# Reading a minibinder's interface with a DUF4143 protein

The starting design is a 73-residue minibinder that lays its second and third helices against a DUF4143 domain-containing protein from Sphingobacterium. All structures and outcomes here come from computation, and none from experiment.

Target: MQQKFLKTTRVTIKGYVFNGKKHIYLKSLYEINFCHYLNFLLQHKAIQDWEYEPDTFWFENIKRGTNNYLPDFRVLENNGEFTYYEVKGYMDKKSATKIKRMAKYHPDIKLILVDKPVYEDIKKKRGIIKNWGHYLTEKPISV

Starting design: MTEEEKLQAELGSLMANGNEDEVKELKDIYGKVQAVRADLIAKEGDNEQVQEAFLSIFADQLEMFKEEKAARQ

Here is the predicted structure of the unmutated complex.
């Protein structure tokens, strides 16, 4: 078998992380590590639960472009309220538009952007966050 | 003595009996645990659930440190 060189300039990290119920396929290292942070909070009962992409929000009276939005994460806080998170390594115009529309059409929904500064602040604590950086490349077959 | 006071006393004992690198590690651990506590307070307020989460994290980190230290021989 010939040994293949890895690409030297761009690596897209994708993989599975277990959330306590199921393995979830994540499409970036930011999302993977945010899962580990949520699992850490869950382990210590700082939150009650979390889900990946459980709820789609619709924007009424939009004639052009995207009329809905699916935040990356929903967290069930200890007070029974939901907090949604969008995890974004860089902000593009589409994401900025969707966040603006959430504030306009769903002002009662708590949505937090995990951009690079927010992510890096969490990363500073990685030494106490179990499994930071870890992921599976294949979904386990059973259980 | 409260559970927090017990953990603080344990931290103090570990630092007093630790070498320079161990003291640095313990200070780093404590700083990170306090940063998580501060984030939770900012989000939810200073309440019993936040306090319980903080104590669980703090206790877990001290236990992990002691296990690692014992394994070094």
């Amino acid at each position: 078998m010939q040994q293949k060189f890895l690409k030297t300039t761009r690596v897209t990290i994708k993989g599975y992380v277990f959330n306590g119920k199921k393995h979830i396929y994540l499409k970036s290292l930011y999302e993977i590590n945010f899962c580990h942070y949520l699992n850490f909070l869950l382990q210590h009962k700082a939150i009650q639960d979390w889900e990946y992409e459980p709820d789609t929000f619709w924007f009424e009276n939009i004639k052009r472009g995207t009329n809905n939005y699916l935040p990356d994460f929903r967290v069930l806080e200890n007070n029974g309220e939901f907090t949604y998170y969008e995890v974004k390594g860089y902000m593009d115009k589409k994401s900025a538009t969707k966040i603006k529309r959430m504030a306009k059409y769903h002002p009662d929904i708590k949505l937090i952007l995990v951009d690079k500064p927010v992510y890096e602040d969490i990363k500073k604590k990685r030494g106490i966050i179990k499994n930071w950086g870890h992921y599976l490349t294949e979904k386990p077959i059973s259980v | 003595m409260t559970e927090e006071e017990k953990l603080q006393a344990e931290l103090g004992s570990l630092m007093a009996n630790g070498n320079e690198d161990e003291v640095k590690e313990l200070k780093d651990i404590y700083g990170k645990v306090q940063a998580v506590r501060a984030d939770l307070i900012a989000k939810e307020g200073d309440n019993e659930q936040v306090q319980e989460a903080f104590l669980s994290i703090f206790a877990d980190q001290l236990e992990m440190f002691k296990e690692e230290k014992a394994a070094r021989q």

Binder helix 2 runs from the target's Lys125 and Ile128, past Phe40 and Ala46, to Glu77. Helix 3 lies over the target's His44, reaching Asn78 at one end and Ile128 at the other. Each variant mutates the binder and is compared with the parent, the best design so far.

## Valine 33 to leucine, leucine 40 to valine

Binder Val33 grazes target Ile128, and binder Leu40 rests on target Ala46. Can they trade side chains?

Result: Computed binding falls sharply, and no reliable pose emerges. Valine may be too short to replace Leu40.

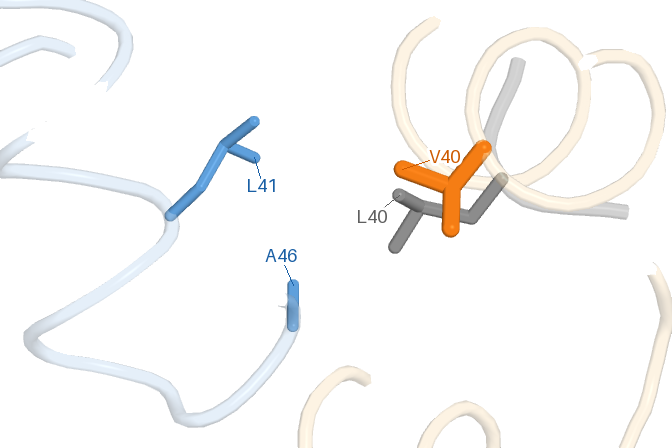
Leucine 40 to valine, overlaid on the parent's pose near target Leu41 and Ala46, with the old side chain gray, the new orange and the target blue. Here and below, any dashes link polar atoms that lie close in one sampled model; the text follows the consensus of the predictions, so the two can differ.

## Lysine 43 to methionine, glutamate 44 to isoleucine

Binder Lys43 forms a salt bridge with target Glu77, while binder Glu44 sits near that same negative charge. What if both become hydrophobic?

Result: Computed binding goes far down. Ile44 lies against Glu77, but Met43 only brushes the target, and binder Ser56 stops packing on target His44. Losing the salt bridge probably outweighs removing the repulsion.

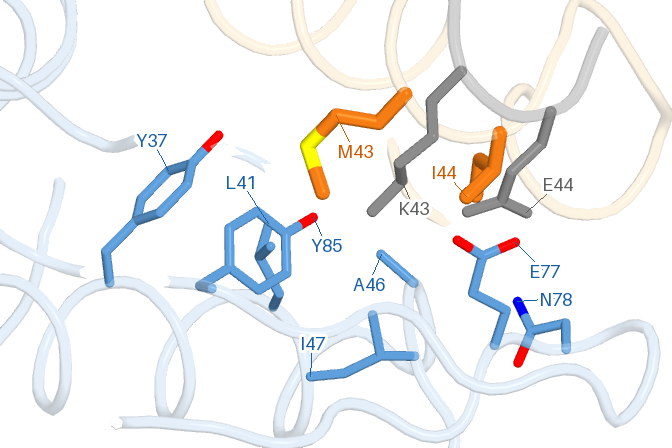
Lysine 43 to methionine and glutamate 44 to isoleucine, near target Glu77 and Tyr85.

## Glutamate 20 to alanine, glutamate 44 to lysine

Binder Glu20 has no lasting target contact. What happens when it is trimmed and the charge facing target Glu77 is reversed?

Result: Computed binding goes up, and this variant becomes the parent. Lys44 makes a salt bridge with Glu77 and a hydrogen bond to the backbone of target Ala46. Ala20 stays uninvolved, so turning repulsion into attraction is the likely cause.

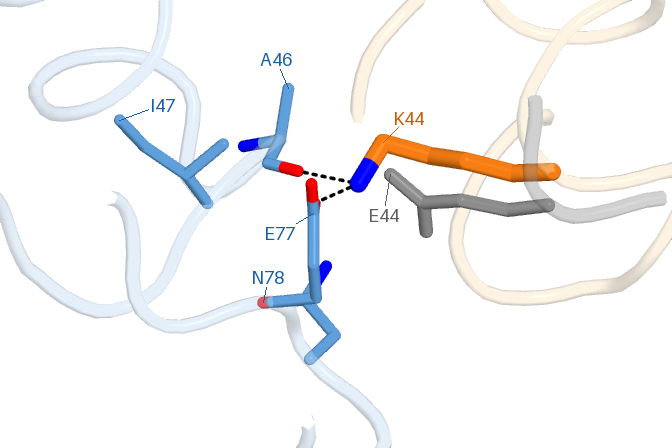
Glutamate 44 to lysine, near target Ala46 and Glu77.

## Alanine 35 to glutamate, methionine 64 to alanine

Binder Ala35 touches target Lys125, while Met64 makes no steady contact. Does an acid suit that lysine?

Result: Computed binding drops. Glu35 touches Lys125 without forming a salt bridge, and Ala64 stays off the interface. These contacts leave the decline unexplained.

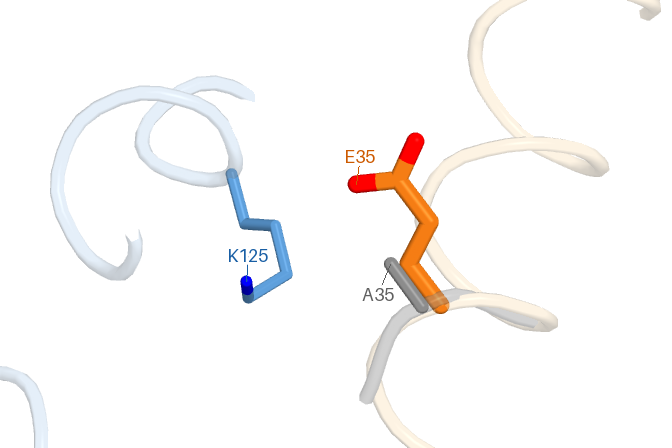
Alanine 35 to glutamate, beside target Lys125.

## Alanine 35 to glycine, aspartate 39 to lysine

Binder Ala35 and Asp39 both meet target Lys125, Asp39 through a salt bridge, though it also lies near target Asp121. Which charge belongs here?

Result: Computed binding plunges, leaving no dependable pose. Lys39 would repel Lys125, and glycine may loosen the helix.

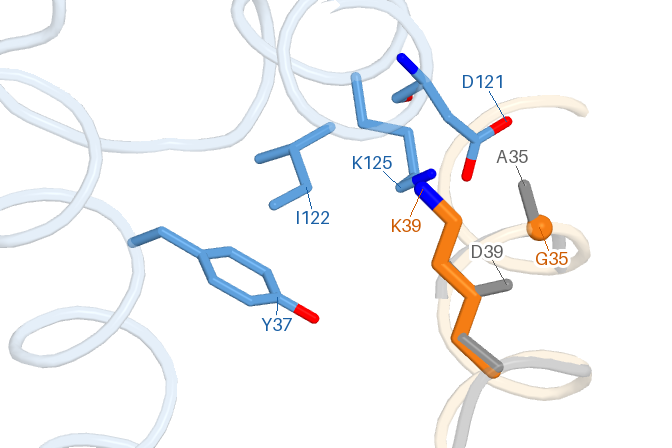
Alanine 35 to glycine and aspartate 39 to lysine, overlaid on the parent's pose near target Asp121 and Lys125.

## Alanine 53 to phenylalanine, aspartate 60 to glutamine

Binder Ala53 sits on target Ala46, and Asp60 on target His44. Is there room for more?

Result: Computed binding goes down steeply. Phe53 still meets Ala46 and Gln60 hydrogen-bonds to His44, but binder Leu40 and Ser56 lose their packing. The ring may prop the surfaces apart.

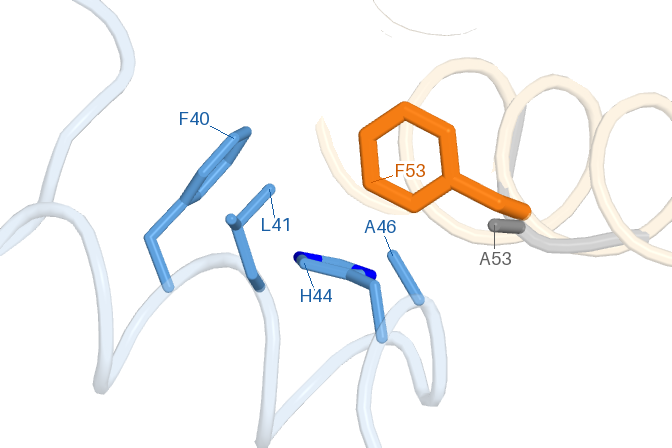
Alanine 53 to phenylalanine, near target His44 and Ala46.

## Valine 33 to isoleucine, serine 56 to asparagine

Binder Val33 scarcely reaches target Ile128, and Ser56 hydrogen-bonds to target His44. What does slightly more bulk do?

Result: Computed binding declines. Ile33 packs against Ile128, Asn56 bonds to the His44 backbone, and binder Asp60 trades packing on His44 for a hydrogen bond. That rearrangement may fit less well.

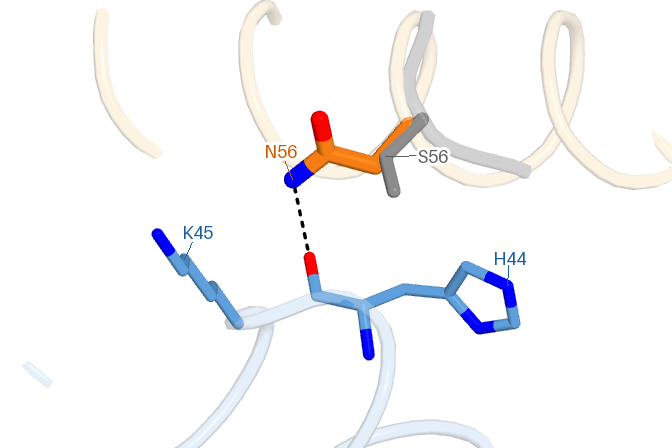
Serine 56 to asparagine, near target His44 and Lys45.

## Alanine 35 to glycine, leucine 40 to glutamate

Binder Ala35 contacts target Lys125, and binder Leu40 covers target Ala46. How do a glycine and an acid fare?

Result: Computed binding falls a long way, with no trustworthy pose. Burying a charge against Ala46 is probably costly, and glycine may contribute.

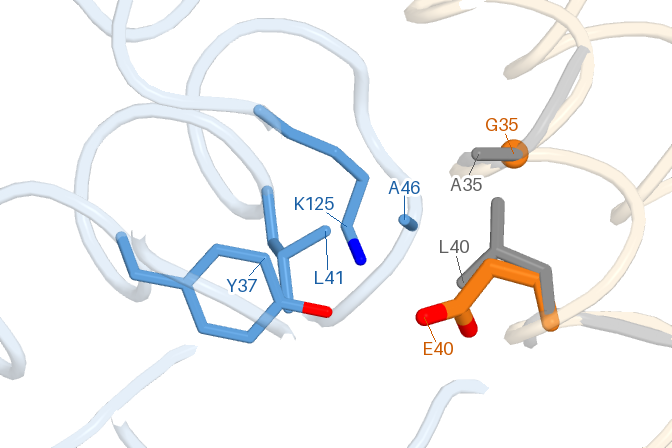
Alanine 35 to glycine and leucine 40 to glutamate, overlaid on the parent's pose near target Ala46 and Lys125.

## Lysine 32 to tryptophan, leucine 40 to isoleucine

Binder Lys32 lies on target Lys125 and Ile128, and binder Leu40 on target Ala46. What do a large ring and a shifted branch bring?

Result: Computed binding goes down. Trp32 adds contact with target Gly127 and a hydrogen bond to the backbone of target Lys124, but Ile40 only skims Ala46. Leucine's shape seems to matter.

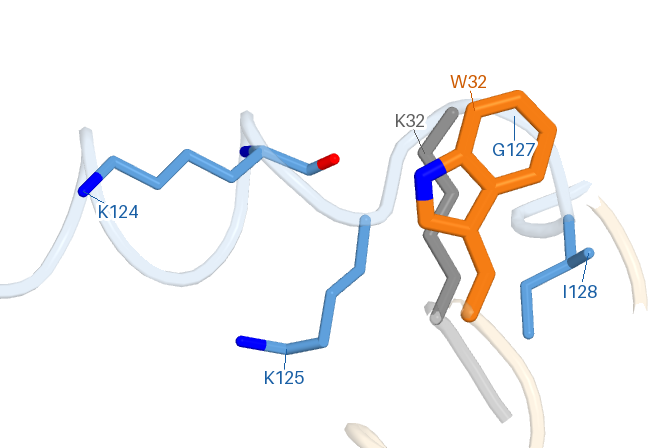
Lysine 32 to tryptophan, near target Lys124, Lys125, Gly127 and Ile128.

## Lysine 32 to isoleucine, isoleucine 57 to histidine

Binder Lys32 meets target Lys125 and Ile128, while Ile57 nestles against target Phe40 and His44. Can hydrophobic character move between these positions?

Result: Computed binding collapses, and the pose is uncertain. A polar ring probably suits the aromatic patch poorly, though Ile32 may share responsibility.

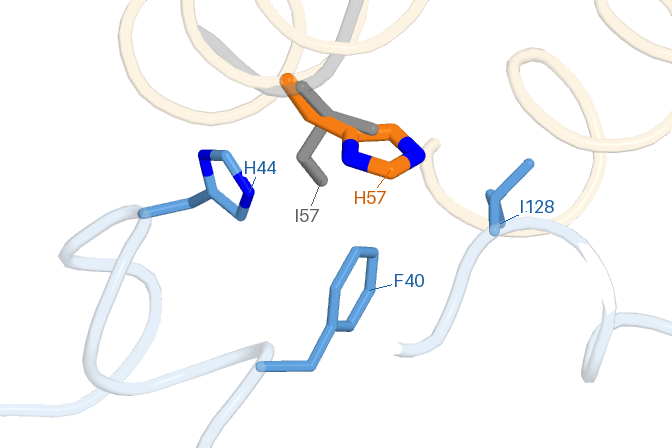
Isoleucine 57 to histidine, overlaid on the parent's pose near target Phe40 and His44.

## Lysine 44 to tryptophan, isoleucine 57 to asparagine

Binder Lys44 holds target Glu77 and Ala46, and Ile57 covers target Phe40 and His44. Can an aromatic and an amide substitute?

Result: Computed binding drops heavily, without a settled pose. A salt bridge and hydrophobic packing are presumably lost together.

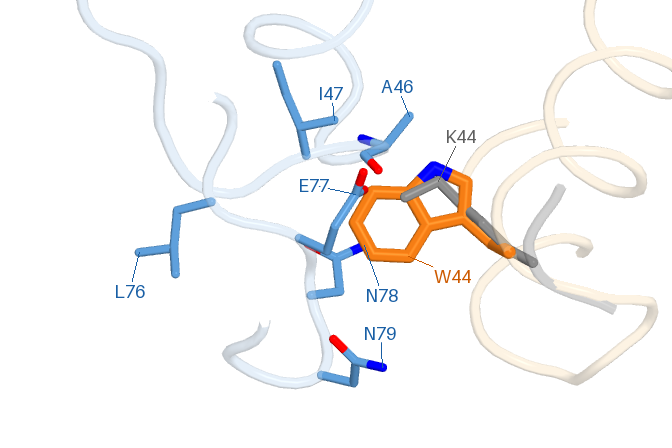
Lysine 44 to tryptophan, overlaid on the parent's pose near target Ala46 and Glu77.

## Lysine 32 to methionine, aspartate 60 to histidine

Binder Lys32 rests against target Lys125 and Ile128, and Asp60 against target His44. What follows from removing both charges?

Result: Computed binding rises, making this the new parent. Met32 adds target Gly127 to its contacts, and His60 packs on His44. Methionine plausibly keeps lysine's reach without repelling Lys125, but the two mutations' contributions cannot be separated.

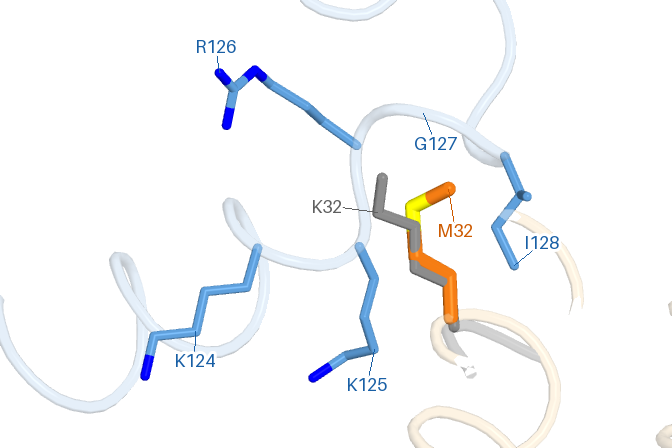
Lysine 32 to methionine, near target Lys125, Gly127 and Ile128.

## Aspartate 39 to valine, lysine 44 to phenylalanine

Binder Asp39 pairs with target Lys125, and binder Lys44 with target Glu77. Can hydrophobic side chains stand in?

Result: Computed binding sinks far below the parent's, with no convincing pose. Removing two salt bridges is the likely reason.

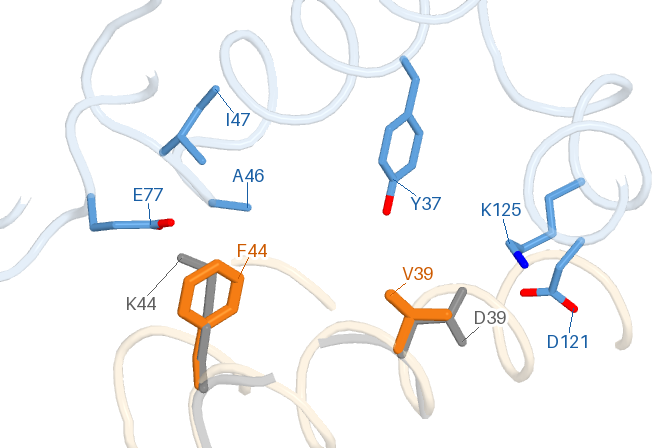
Aspartate 39 to valine and lysine 44 to phenylalanine, overlaid on the parent's pose near target Glu77 and Lys125.

## Lysine 44 to asparagine, glutamine 61 to phenylalanine

Binder Lys44 bridges to target Glu77, and Gln61 now both packs on target Ile128 and hydrogen-bonds to its backbone. How much do these polar links matter?

Result: Computed binding goes down. Asn44 hardly reaches Glu77, and Phe61 keeps only the packing. Either loss could be responsible.

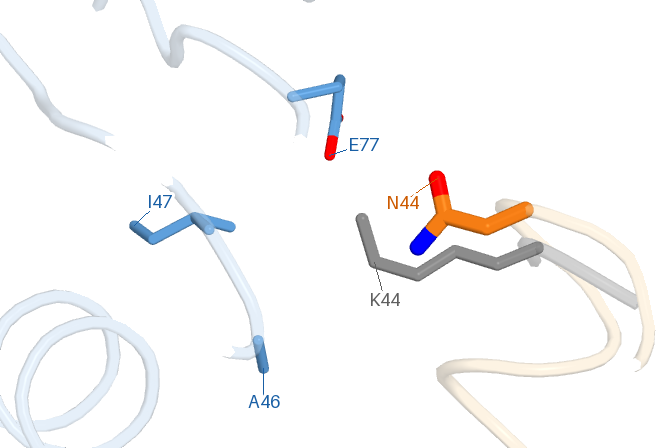
Lysine 44 to asparagine, near target Ala46 and Glu77.

## Methionine 32 to leucine, lysine 44 to arginine

Binder Met32 spans target Lys125, Gly127 and Ile128, while binder Lys44 engages target Glu77 and Ala46. Are close relatives interchangeable?

Result: Computed binding holds about level, and the parent stays. Arg44 keeps the salt bridge without the backbone bond, and Leu32 and binder Ala35 no longer pack on Lys125. Preserving charge and hydrophobicity appears sufficient.

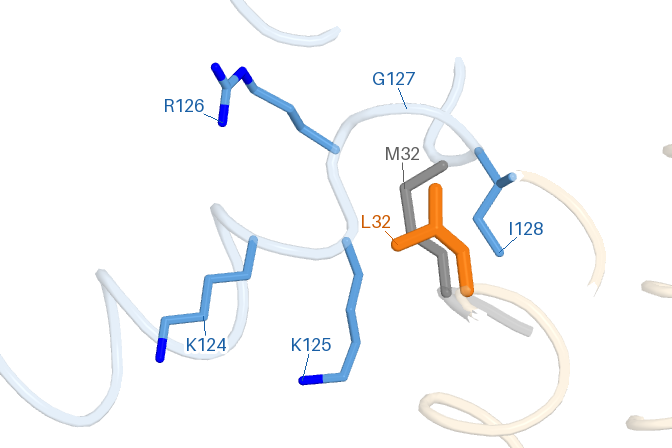
Methionine 32 to leucine, near target Lys125, Gly127 and Ile128.

## Alanine 35 to leucine, glutamine 49 to glutamate

Binder Ala35 adjoins target Lys125, and Gln49 leans on target Asn78. What do added bulk and charge do?

Result: Computed binding falls drastically, and no pose is secure. Leucine may crowd Lys125, or glutamate may be unwelcome near target Glu77.

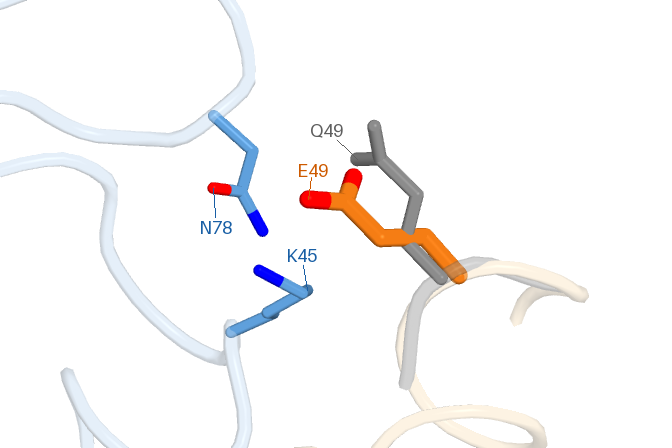
Glutamine 49 to glutamate, overlaid on the parent's pose near target Lys45 and Asn78.

## Valine 33 to proline, glutamine 49 to asparagine

Binder Val33, within helix 2, lightly touches target Ile128, and Gln49 meets target Asn78. How do these edge positions respond?

Result: Computed binding goes far down, with the pose unresolved. Proline probably disrupts the helix, obscuring any effect of the shorter amide.

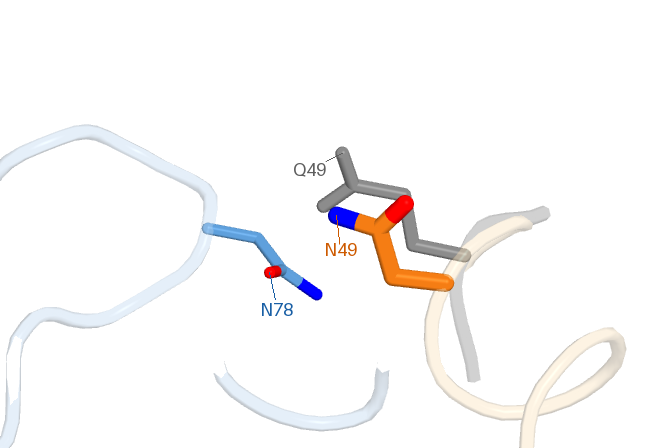
Glutamine 49 to asparagine, overlaid on the parent's pose beside target Asn78.

## Lysine 44 to glutamine, alanine 53 to leucine

Binder Lys44 and Ala53 both contact target Ala46, with the lysine also bridging to target Glu77. Can extra packing replace a charge?

Result: Computed binding decreases. Gln44 keeps only the backbone bond. Leu53 reaches target Lys45, but binder Leu40 and Gln49 lose their packing and Ser56 its hydrogen bond, again suggesting crowding at position 53.

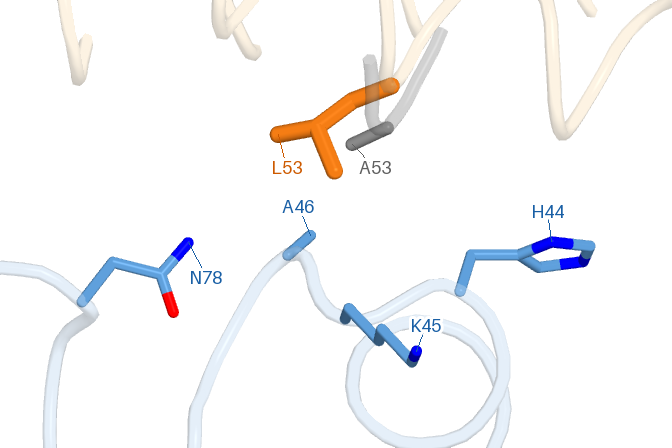
Alanine 53 to leucine, near target His44, Lys45 and Ala46.

## What this target wants

The best design carries glutamate 20 to alanine, lysine 32 to methionine, glutamate 44 to lysine and aspartate 60 to histidine. Its computed binding is far above the start's, and its interface is confidently predicted.

Final design: MTEEEKLQAELGSLMANGNADEVKELKDIYGMVQAVRADLIAKKGDNEQVQEAFLSIFAHQLEMFKEEKAARQ

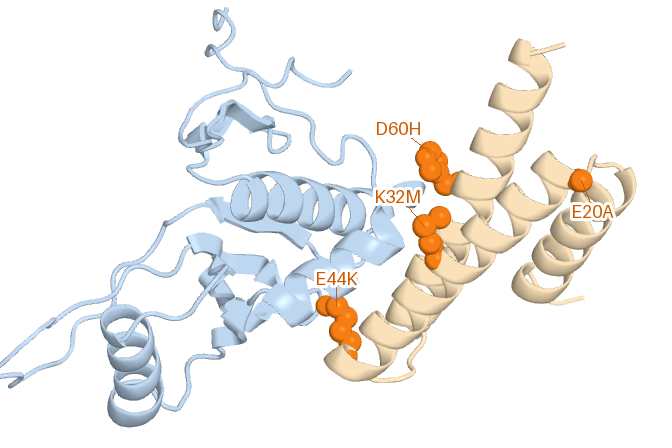
The final complex, target pale blue and binder pale orange, with changed side chains as orange spheres.

The predictions favor matched charges around a snug hydrophobic center, although paired mutations make each position's role an inference. Target Glu77 suits lysine at binder position 43 and lysine or arginine at 44, while target Lys125 suits binder Asp39. Between them, binder Val36, Leu40 and Ile57 cover target Phe40 and Ala46.

Methionine or leucine at binder position 32 fits beside target Ile128, binder Ser56 and His60 meet target His44, and binder Gln49 and Gln61 hold the edges. The predictions favor keeping binder positions 35 and 53 as alanine, and avoiding glycine or proline in helix 2, polar replacements at 40 and 57, and any trade of a salt bridge for packing.